# Editing a minibinder against a hemolysin activation/secretion protein

The surface this binder covers is mostly β-sheet: a strand near the target's C-terminus, parts of the strands beside it, and a few nearby loops. It mixes aromatic and aliphatic side chains with charged ones. The target is a hemolysin activation/secretion protein from Sporomusa ovata, possibly just one domain of it, and the minibinder has 67 residues.

Target sequence: MFNLYGSVGYDLKHLKDDNLAASSYSPRTSRLWNIGLSGNFADNWGGGGTNDFALTYYRGKLRFNDFSAAVNDATDAQTNGNFCKTVLTYQRQQYVAQNLNFNLNFTGQLADKNLDSSEKLFLGGADGVRAYPQGDASGDQGYKLTGELRWRLPGLSMNKNNLYLNTFYDYGSVMLNKRPYNTDANRRSLKGAGLGLLWTRDKDFAIRIDYAWKINDEQATDDENKSGRFWLQGVKYF

Starting binder: RRRRLRPLFVLALSPGDPPPLSALRTPPPSFRDLFDDDDDDDFPSALVFRIDDDGNFYAGFYERERR

Structure prediction before any mutation:
């Protein structure tokens, strides 16, 4: 079965950075329209799988609400004004064997100019390269890719409960600025691998724990250069 | 037909800068495909949470659209 959906949306964002440690203050308003095409389908390739995709085009405008912030932007990244970005997401759940699936998640982003931080692609975190802190490594365009092998543990899964042991690999690469404005390096790539546990109860909840470690020696943006990192996440339906 | 979730409110607690609220607008994609069951049309809302080892805590309460 093949499903296809269209969407149109509008977002108004009032943004400011009140980080006293960084001594930053940049109040700004962002408004953007989006138009998207998404769908899903199943196939019989390699034993069977499901595919989910979404392609979204954004057109927006960023305006600084403070004169000094606007001046700083004009001398640096020049994010003020009209912008466009395009985001593609793709997920595949691949049947490998009884109780064993491979899941692939891809996100890609293209930009027409330097973007405000609220619009950049972020690599680090629970939905990206899990060995790095949430929001680490961001850029105007690039991609991230995660592959995860999930093993449903039949001896520990019964009734509505399922327990999975997962192993995963995360990779992401971004161009920090579409139009660089200094001599700093303009590309960053992160790699990580890890193990996870996922507990689902049908129509009730899902809880997962991931532990991820860095494959390359890129230093994280936080003050700690940890080699390993955990995430605890969940959803509870009502 | 795929269900969409819309935020009712989002809470972020962090020792440093919180993530932008737009980054928490939808639940993490890693859970939706596992939880998207044909029989769950009667679940009007969901609580999503995340805790990391840096002391950051995120929670979002989302409403499922019924069609």
């Amino acid at each position: 079965m093949f499903n296809l959906y269209g969407s149109v949306g509008y977002d108004l964002k009032h943004l400011k950075d009140d980080n006293l440690a960084a001594s930053s203050y940049s109040p700004r308003t962002s408004r953007l329209w989006n138009i998207g095409l998404s769908g899903n389908f199943a196939d019989n390739w390699g034993g069977g799988g499901t595919n989910d995709f979404a392609l979204t085009y954004y057109r927006g405008k960023l305006r600084f609400n403070d004169f000094s912030a606007a001046v700083n932007d004009a001398t640096d990244a020049q994010t003020n004004g009209n912008f466009c970005k395009t985001v593609l997401t793709y997920q595949r759940q691949q049947y490998v064997a009884q109780n064993l699936n491979f899941n692939l998640n891809f996100t890609g982003q293209l930009a027409d100019k330097n973007l405000d931080s609220s619009e950049k692609l972020f690599l680090g975190g629970a939905d990206g390269v899990r060995a790095y802190p949430q929001g680490d490594a961001s850029g105007d365009q690039g991609y991230k890719l995660t592959g995860e092998l999930r093993w449903r543990l039949p001896g520990l899964s019964m009734n509505k409960n399922n327990l999975y042991l997962n192993t995963f690999y995360d990779y992401g690469s971004v161009m920090l600025n579409k139009r660089p404005y200094n001599t700093d390096a303009n590309r960053r790539s992160l790699k990580g691998a890890g193990l996870g546990l996922l507990w689902t109860r049908d129509k009730d909840f899902a809880i997962r724990i991931d532990y991820a470690w860095k494959i390359n020696d890129e230093q994280a943006t936080d003050d700690e250069n940890k080699s390993g990192r955990f995430w605890l996440q969940g959803v509870k339906y009502f | 037909r795929r269900r969409r979730l819309r935020p009712l409110f989002v809470l972020a607690l962090s020792p440093g800068d919180p993530p932008p609220l737009s980054a928490l607008r939808t639940p993490p994609p890693s859970f939706r495909d596992l939880f998207d069951d044909d029989d769950d049309d009667d679940f009007p809302s969901a609580l999503v949470f995340r805790i990391d080892d840096d002391g950051n805590f995120y929670a979002g309460f989302y409403e499922r659209e019924r069609r």

At the outset, the binder's second strand pairs with the target's backbone from Leu232 to Phe238, while its first helix lies across the sheet near target Ala206 and Arg208. Every structure and every effect on binding here is computed, and none is measured.

Each mutant carries two replacements and is compared with the reference, meaning the best design up to that point.

## D37E and S45A

Given D37E and S45A, the model expects improved binding. The binder's loop residue 37 has no lasting contact as either Asp or Glu. On the second strand, Ala45 keeps the backbone hydrogen bond that Ser45 makes with target Phe238, so the hydroxyl appears dispensable.

The helix contacts also change: binder Ser30 reaches target Ala126, and binder Asp33 gains a salt bridge with target Arg150. Neither replacement obviously explains this. Both are carried forward in the new reference.

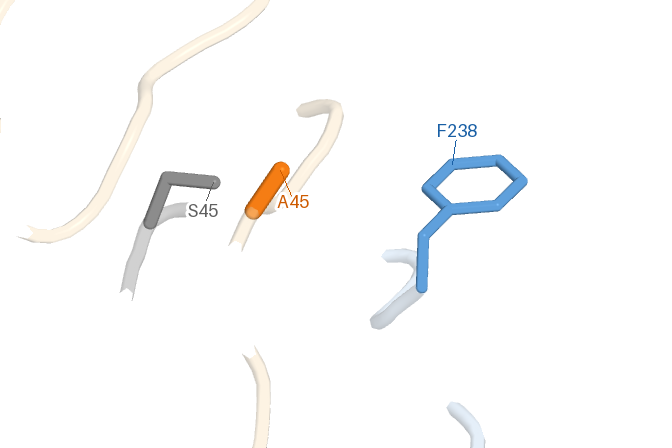
S45A beside target Phe238, with the old side chain in gray, the new one in orange and the target's residues in blue. Here and below, any dashes link polar atoms that lie close in one sampled model; the description keeps to bonds found in a majority of the models.

## S30A and L34I

The short version for S30A with L34I: likely worse binding. Both sit in the binder's helix. Ser30 touches target Ala126 and Asp127 and hydrogen-bonds to Gln233, a bond alanine cannot make. Leu34 rests on a patch formed by target Ala206, Arg208, Gln233, Gly234 and Val235, whereas Ile34 meets Leu198 instead. Losing the hydroxyl or changing the branching could each unsettle the helix.

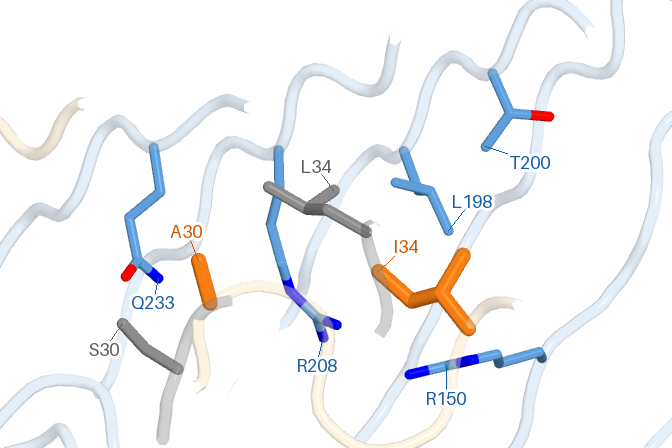
L34I and S30A near target Arg150, Leu198, Arg208 and Gln233, with the old binder overlaid on the new pose.

## L21I and A45G

Set against the reference, the L21I and A45G mutant is predicted to be a weaker binder. The binder's loop residue 21 stays off the target in both forms. Gly45 still hydrogen-bonds to the backbone of target Phe238, but binder Ser30 loses target Ala126 and Asp127. Glycine's flexibility may loosen the end of the strand, though the contacts do not establish a cause.

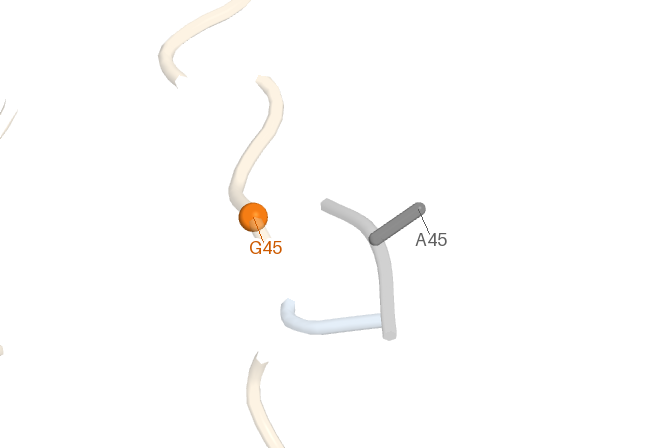
A45G, with no target residue close enough to be drawn.

## L21F and A23S

For the binder carrying L21F and A23S, predicted association is strongly disfavored relative to the reference. Neither of these loop positions has a stable target contact beforehand, and the model cannot place the mutant reliably. The contacts offer no explanation, although a bulkier or more polar side chain might disturb the binder's own fold.

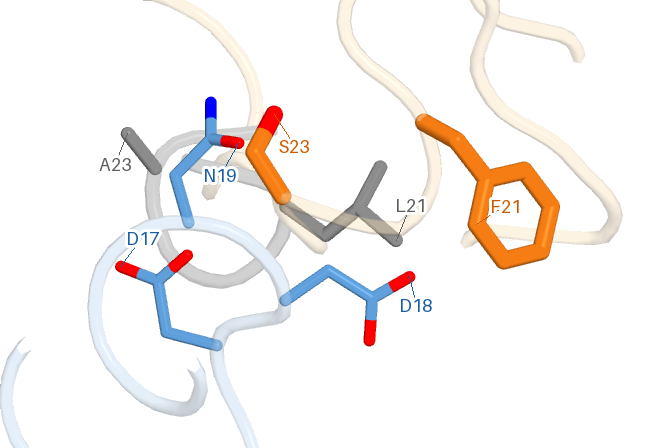
L21F and A23S near target Asp17, Asp18 and Asn19, with the mutant overlaid on the earlier design's pose.

## D39L and A46V

The computed affinity of the D39L and A46V mutant comes out ahead of the reference. In the binder's loop, Asp39 has no regular partner, while Leu39 lies against target Lys203 and Tyr237. On the second strand, Ala46 only grazes the target, while Val46 settles against Val235 and Tyr237.

Both replacements bring nonpolar surface to the target's tyrosine, and valine also suits a β-strand. Either or both may account for the gain, and this mutant becomes the reference.

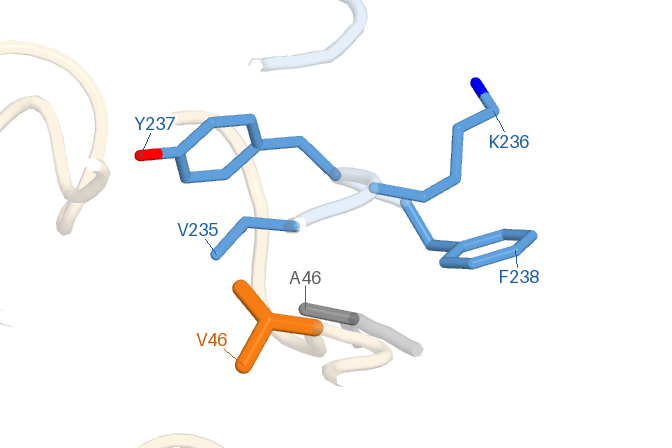
A46V beside target Val235, Lys236, Tyr237 and Phe238.

## R50M and D54S

The binder with R50M and D54S is expected to underperform the reference. Its Arg50, on the second strand, lies along target Ala126, Trp231 and Gln233 and hydrogen-bonds to Gln134. Met50 retains Trp231 and Gln233 but loses the other partners. In the following loop, Ser54 has a hydrogen bond to target Arg229 where Asp54 has a salt bridge. Each replacement removes a charge that seems suited to its surroundings.

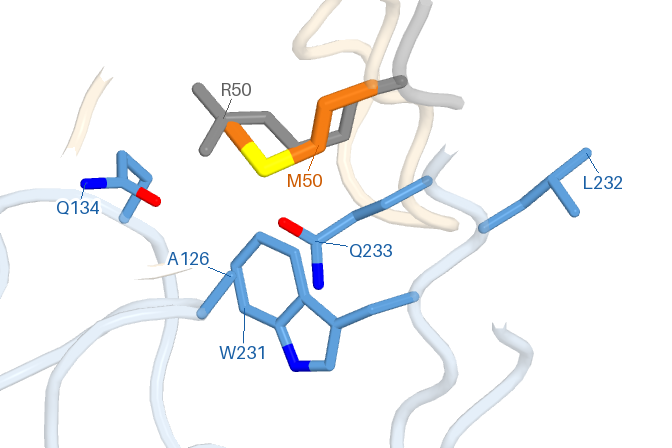
R50M among target Ala126, Gln134, Trp231 and Gln233.

## R32A and L34H

With R32A and L34H, the model expects sharply diminished binding. In the binder's helix, Arg32 reaches target Gln91, which Ala32 does not. His34 leaves the leucine's patch around target Ala206 and Val235 for Leu198, and binder Ser30 loses its contacts with the target's Ala126 and Asp127. A flat, polar ring is probably a poor substitute for leucine here, though the missing arginine may matter too.

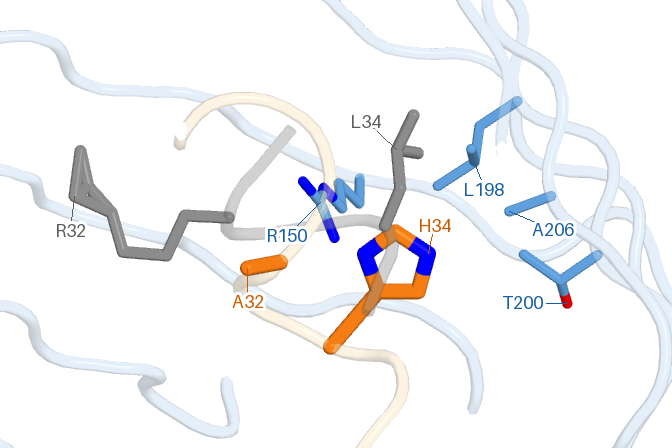
L34H and R32A, with target Arg150, Leu198, Thr200 and Ala206 drawn and the old binder overlaid on the new pose.

## D17H and F31T

In brief, D17H with F31T likely means much worse binding. The binder's loop residue Asp17 only brushes target Asn19, and His17 has no consistent contact. In the helix, Phe31 leans on target Gln233, while the smaller Thr31 merely skims that area. Binder Ser30 loses its hydrogen bond to Gln233, and Arg32 moves from target Gln91 to Ala126 and Asp127. This suggests that the ring helps position the helix.

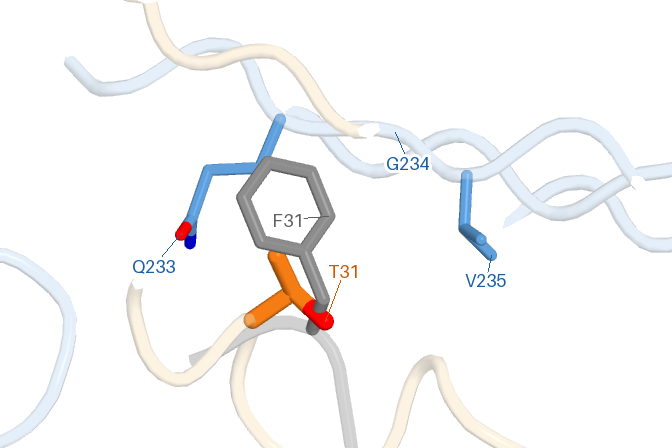
F31T beside target Gln233, Gly234 and Val235.

## L34E and V48M

Next to the reference, the mutant with L34E and V48M is modelled as a far weaker binder. In the helix, Glu34 forms a salt bridge with target Arg150 but abandons the patch that leucine covers. On the strand, Met48 touches target Val235 just as Val48 does. Binder Ser30 and Arg32 also lose contacts. The new charge pair apparently cannot make up for the lost packing, although methionine may share the blame.

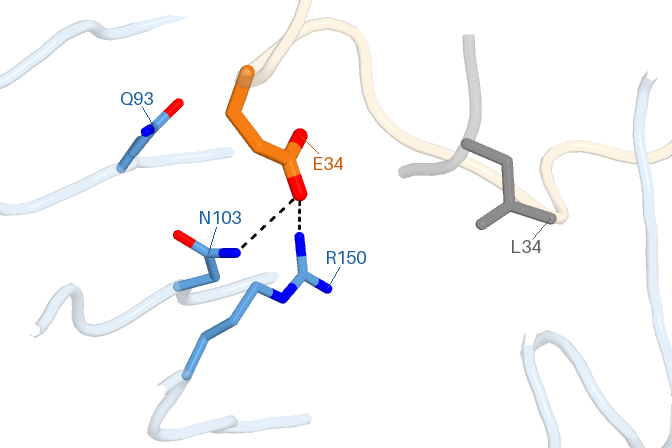
L34E near target Gln93, Asn103 and Arg150, with the old binder overlaid on the new pose.

## R1I and V48W

With R1I and V48W, the modelled association is less favorable than the reference's. At the binder's N-terminus, Arg1 has no settled contact in this comparison, and Ile1 just grazes target Tyr5. On the strand, Trp48 keeps target Val235 and adds a hydrogen bond to Gln233, but binder Phe35 loses its own contact with Val235. The large ring may crowd its neighbors.

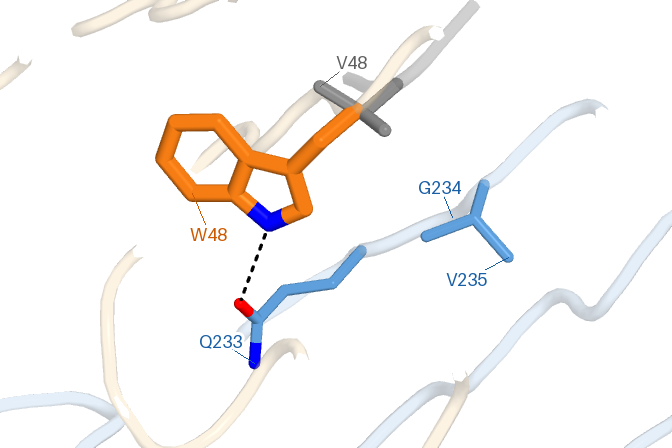
V48W beside target Gln233, Gly234 and Val235.

## S30T and R32K

The predicted affinity of the S30T and R32K mutant falls far behind the reference. These helix replacements look conservative, yet the binder shifts on the target. Thr30 gives up serine's contacts with target Ala126, Asp127 and Gln233 and only brushes Tyr237. Residue 32 trades target Gln91 for a salt bridge with target Asp52, and the bridge from binder Asp33 to target Arg150 disappears. The helix's placement seems sensitive to side-chain shape.

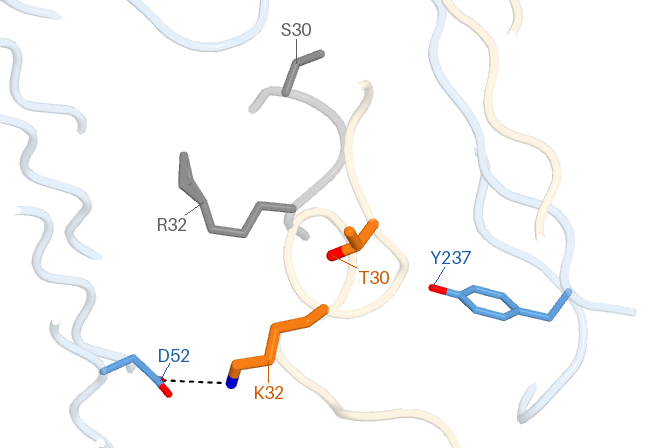
S30T and R32K with target Asp52 and Tyr237, the old binder overlaid on the new pose.

## V46G and I51V

The binder with V46G and I51V is predicted to underperform the reference badly. Both replacements shrink side chains on the pairing strand. Val46 covers target Val235 and Tyr237, while Ile51 meets target Leu232 through both backbone and side chain. The mutant has no trustworthy placement, so its contacts are unknown. Less nonpolar surface and a floppier strand are plausible causes.

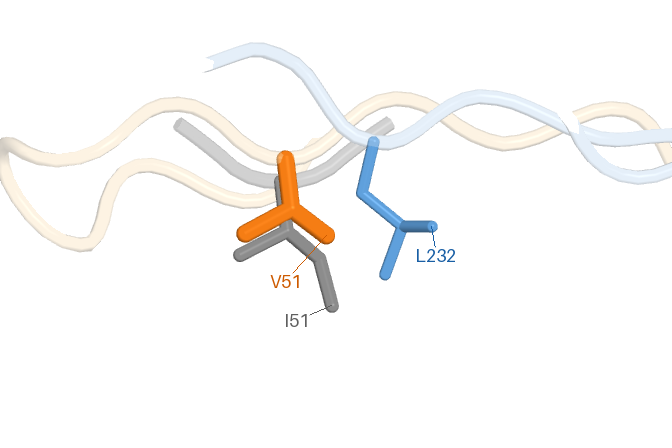
I51V beside target Leu232.

## D17Y and F49Y

Given D17Y and F49Y, the model anticipates diminished binding. In the binder's loop, Tyr17 turns a glancing contact with target Asn19 into a closer one with a hydrogen bond. On the strand, Tyr49 keeps phenylalanine's contacts with target Leu232 and Gly234, including the backbone bond, but loses Gln233. The added hydroxyl may suit this site poorly, though so small a change in contacts leaves the cause unclear.

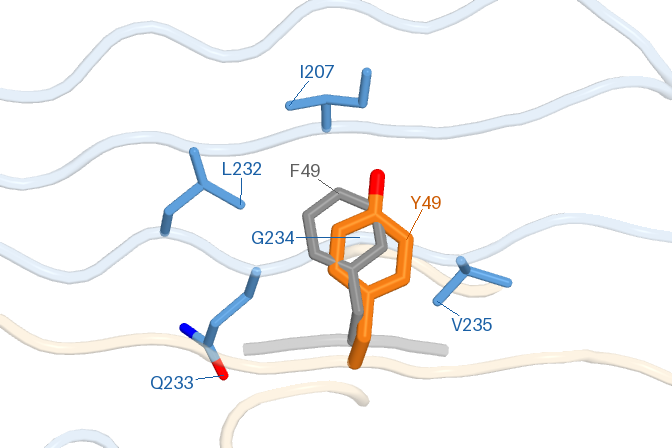
F49Y near target Ile207, Leu232, Gln233, Gly234 and Val235.

## D36N and F43K

The short version for D36N with F43K: likely better binding. Both lie in the loop leading into the binder's second strand. Asn36 keeps the aspartate's backbone hydrogen bond and packing with target Tyr237. Lys43 stays against target Tyr237 and Phe238, as Phe43 does, and replaces packing against Lys203 with a hydrogen bond to its backbone. Binder Arg64 also reaches Tyr237, and Arg25 forms a salt bridge with target Asp11.

Lysine offers a nonpolar stem with a polar tip, and both replacements make a very acidic loop less negative, which may help. The pair is kept as the new reference.

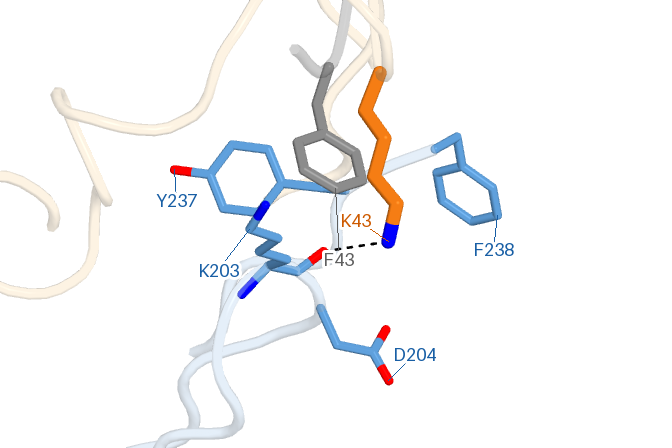
F43K among target Lys203, Asp204, Tyr237 and Phe238.

## V48A and F49T

Compared with the reference, the V48A and F49T mutant is computed to be a much weaker binder. In the middle of the binder's strand, Ala48 hardly reaches target Val235. Thr49 preserves the backbone bond to target Gly234 but loses the ring's packing along Leu232, Gln233 and Gly234. The binder changes position, suggesting that backbone pairing alone cannot hold it in place.

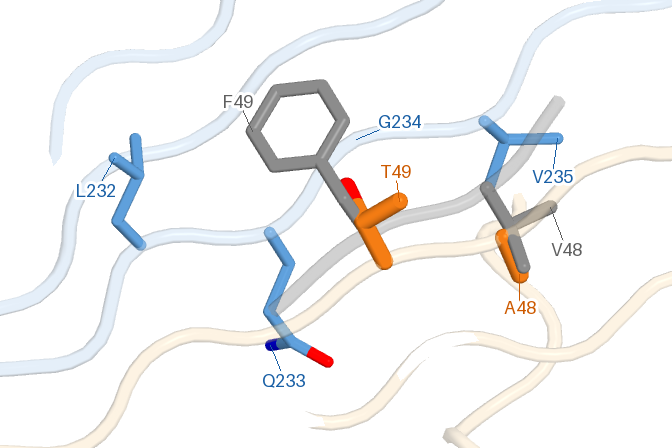
F49T and V48A along target Leu232, Gln233, Gly234 and Val235.

## D38G and V48A

For the binder carrying D38G and V48A, association is predicted to be far less favorable than for the reference. The loop's Asp38 has no lasting contact, whereas Gly38 makes a backbone hydrogen bond to target Tyr237. Ala48 again loses most of its hold on target Val235, and again the binder shifts. The repetition points toward the smaller side chain at 48, without clearing the glycine.

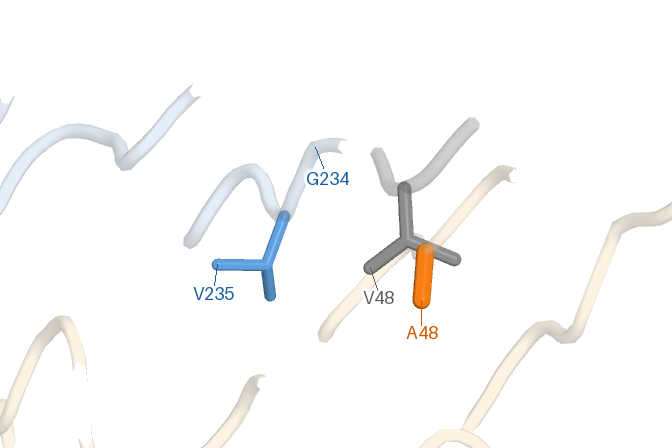
V48A beside target Gly234 and Val235.

## D38G and R50L

The expected affinity of the D38G and R50L mutant trails the reference by a wide margin. This time Gly38 finds no partner. On the strand, Leu50 keeps target Ala126 and Gln233 but loses Trp231, and binder Asn36 lets go of target Tyr237. Arginine's length and polar tip may fit this site better, or glycine may loosen the loop, since both mutants containing it fare poorly.

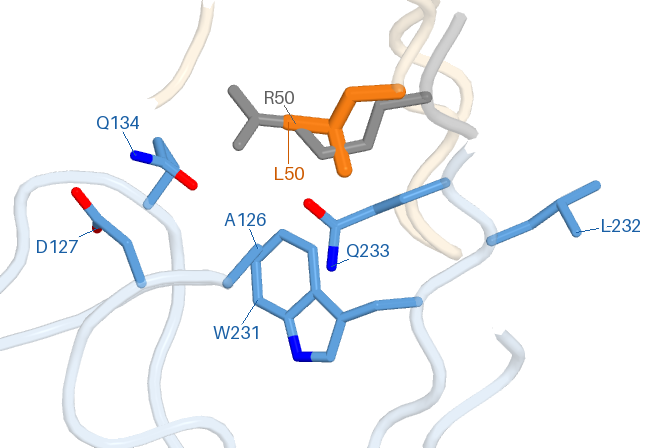
R50L among target Ala126, Asp127, Gln134, Trp231 and Gln233.

## F31L and R32E

The binder with F31L and R32E falls short of the reference in predicted binding. In the helix, Leu31 maintains the contact with target Gln233 and adds Gly234, but Glu32 loses Gln91. Binder Asp33 loses its salt bridge to target Arg150, and Leu34 slips off target Ala206, although binder Arg50 gains a salt bridge with target Asp127. A smaller side chain or a reversed charge could each nudge the helix.

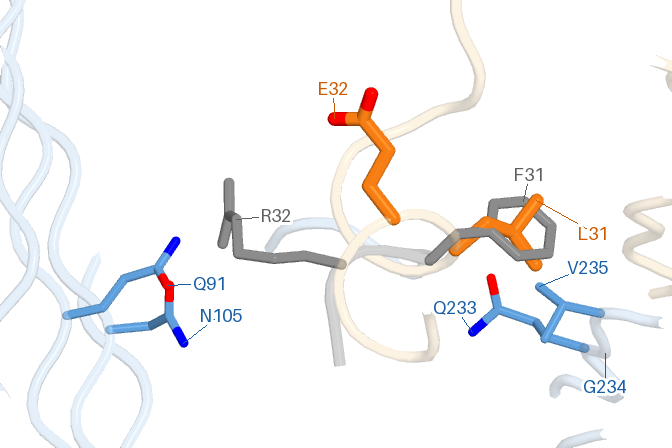
F31L and R32E near target Gln91, Asn105, Gln233, Gly234 and Val235.

## The resulting design

The best design overall is the reference reached with D36N and F43K, which also carries D37E, D39L, S45A and A46V. It is predicted to bind far better than the starting binder, and the model is confident about its interface.

Final binder: RRRRLRPLFVLALSPGDPPPLSALRTPPPSFRDLFNEDLDDDKPAVLVFRIDDDGNFYAGFYERERR

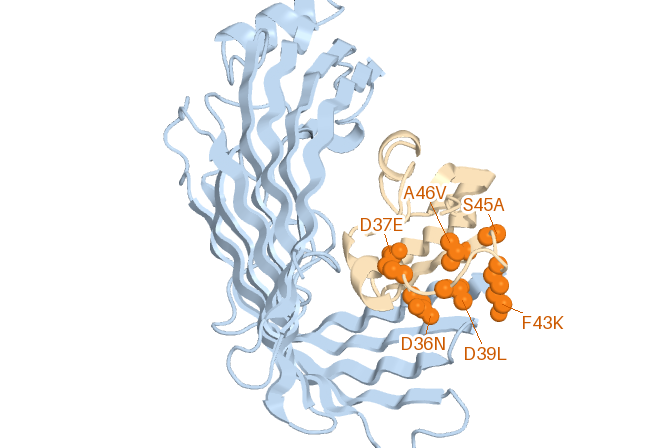
The whole final complex, with the target in pale blue, the binder in pale orange and the side chains that differ from the start as orange spheres.

## What this target wants from a binder

Because the replacements come in pairs, preferences at single positions are inferences. The predictions favor a strand whose backbone, at binder positions 45, 47, 49 and 51, pairs with target Phe238, Lys236, Gly234 and Leu232. Its side chains matter too: Ala45, medium-sized nonpolar Val46 and Val48 over target Tyr237 and Val235, Phe49 and Ile51 against target Leu232, and a long Arg50 beside target Trp231.

In the binder's helix, they favor a small hydroxyl at Ser30, a ring at Phe31, Arg32 toward target Gln91, Asp33 opposite target Arg150, and Leu34 on the patch around target Ala206 and Val235.

All the retained replacements fall between binder positions 36 and 46, near target Lys203, Tyr237 and Phe238. Here the predictions favor fewer acidic residues and side chains that can lie against Tyr237, as Leu39 and Lys43 do. At the strand's other end, binder Asp53 and Asp54 complement target Lys226 and Arg229.

The predictions argue against glycine in or just before the pairing strand, shrinking or enlarging Val48, putting a polar or β-branched residue at 34, and removing the charges at 50 and 54. Even conservative helix replacements deserve caution, and a new hydrogen bond or salt bridge is a poor trade when it costs the packing around it.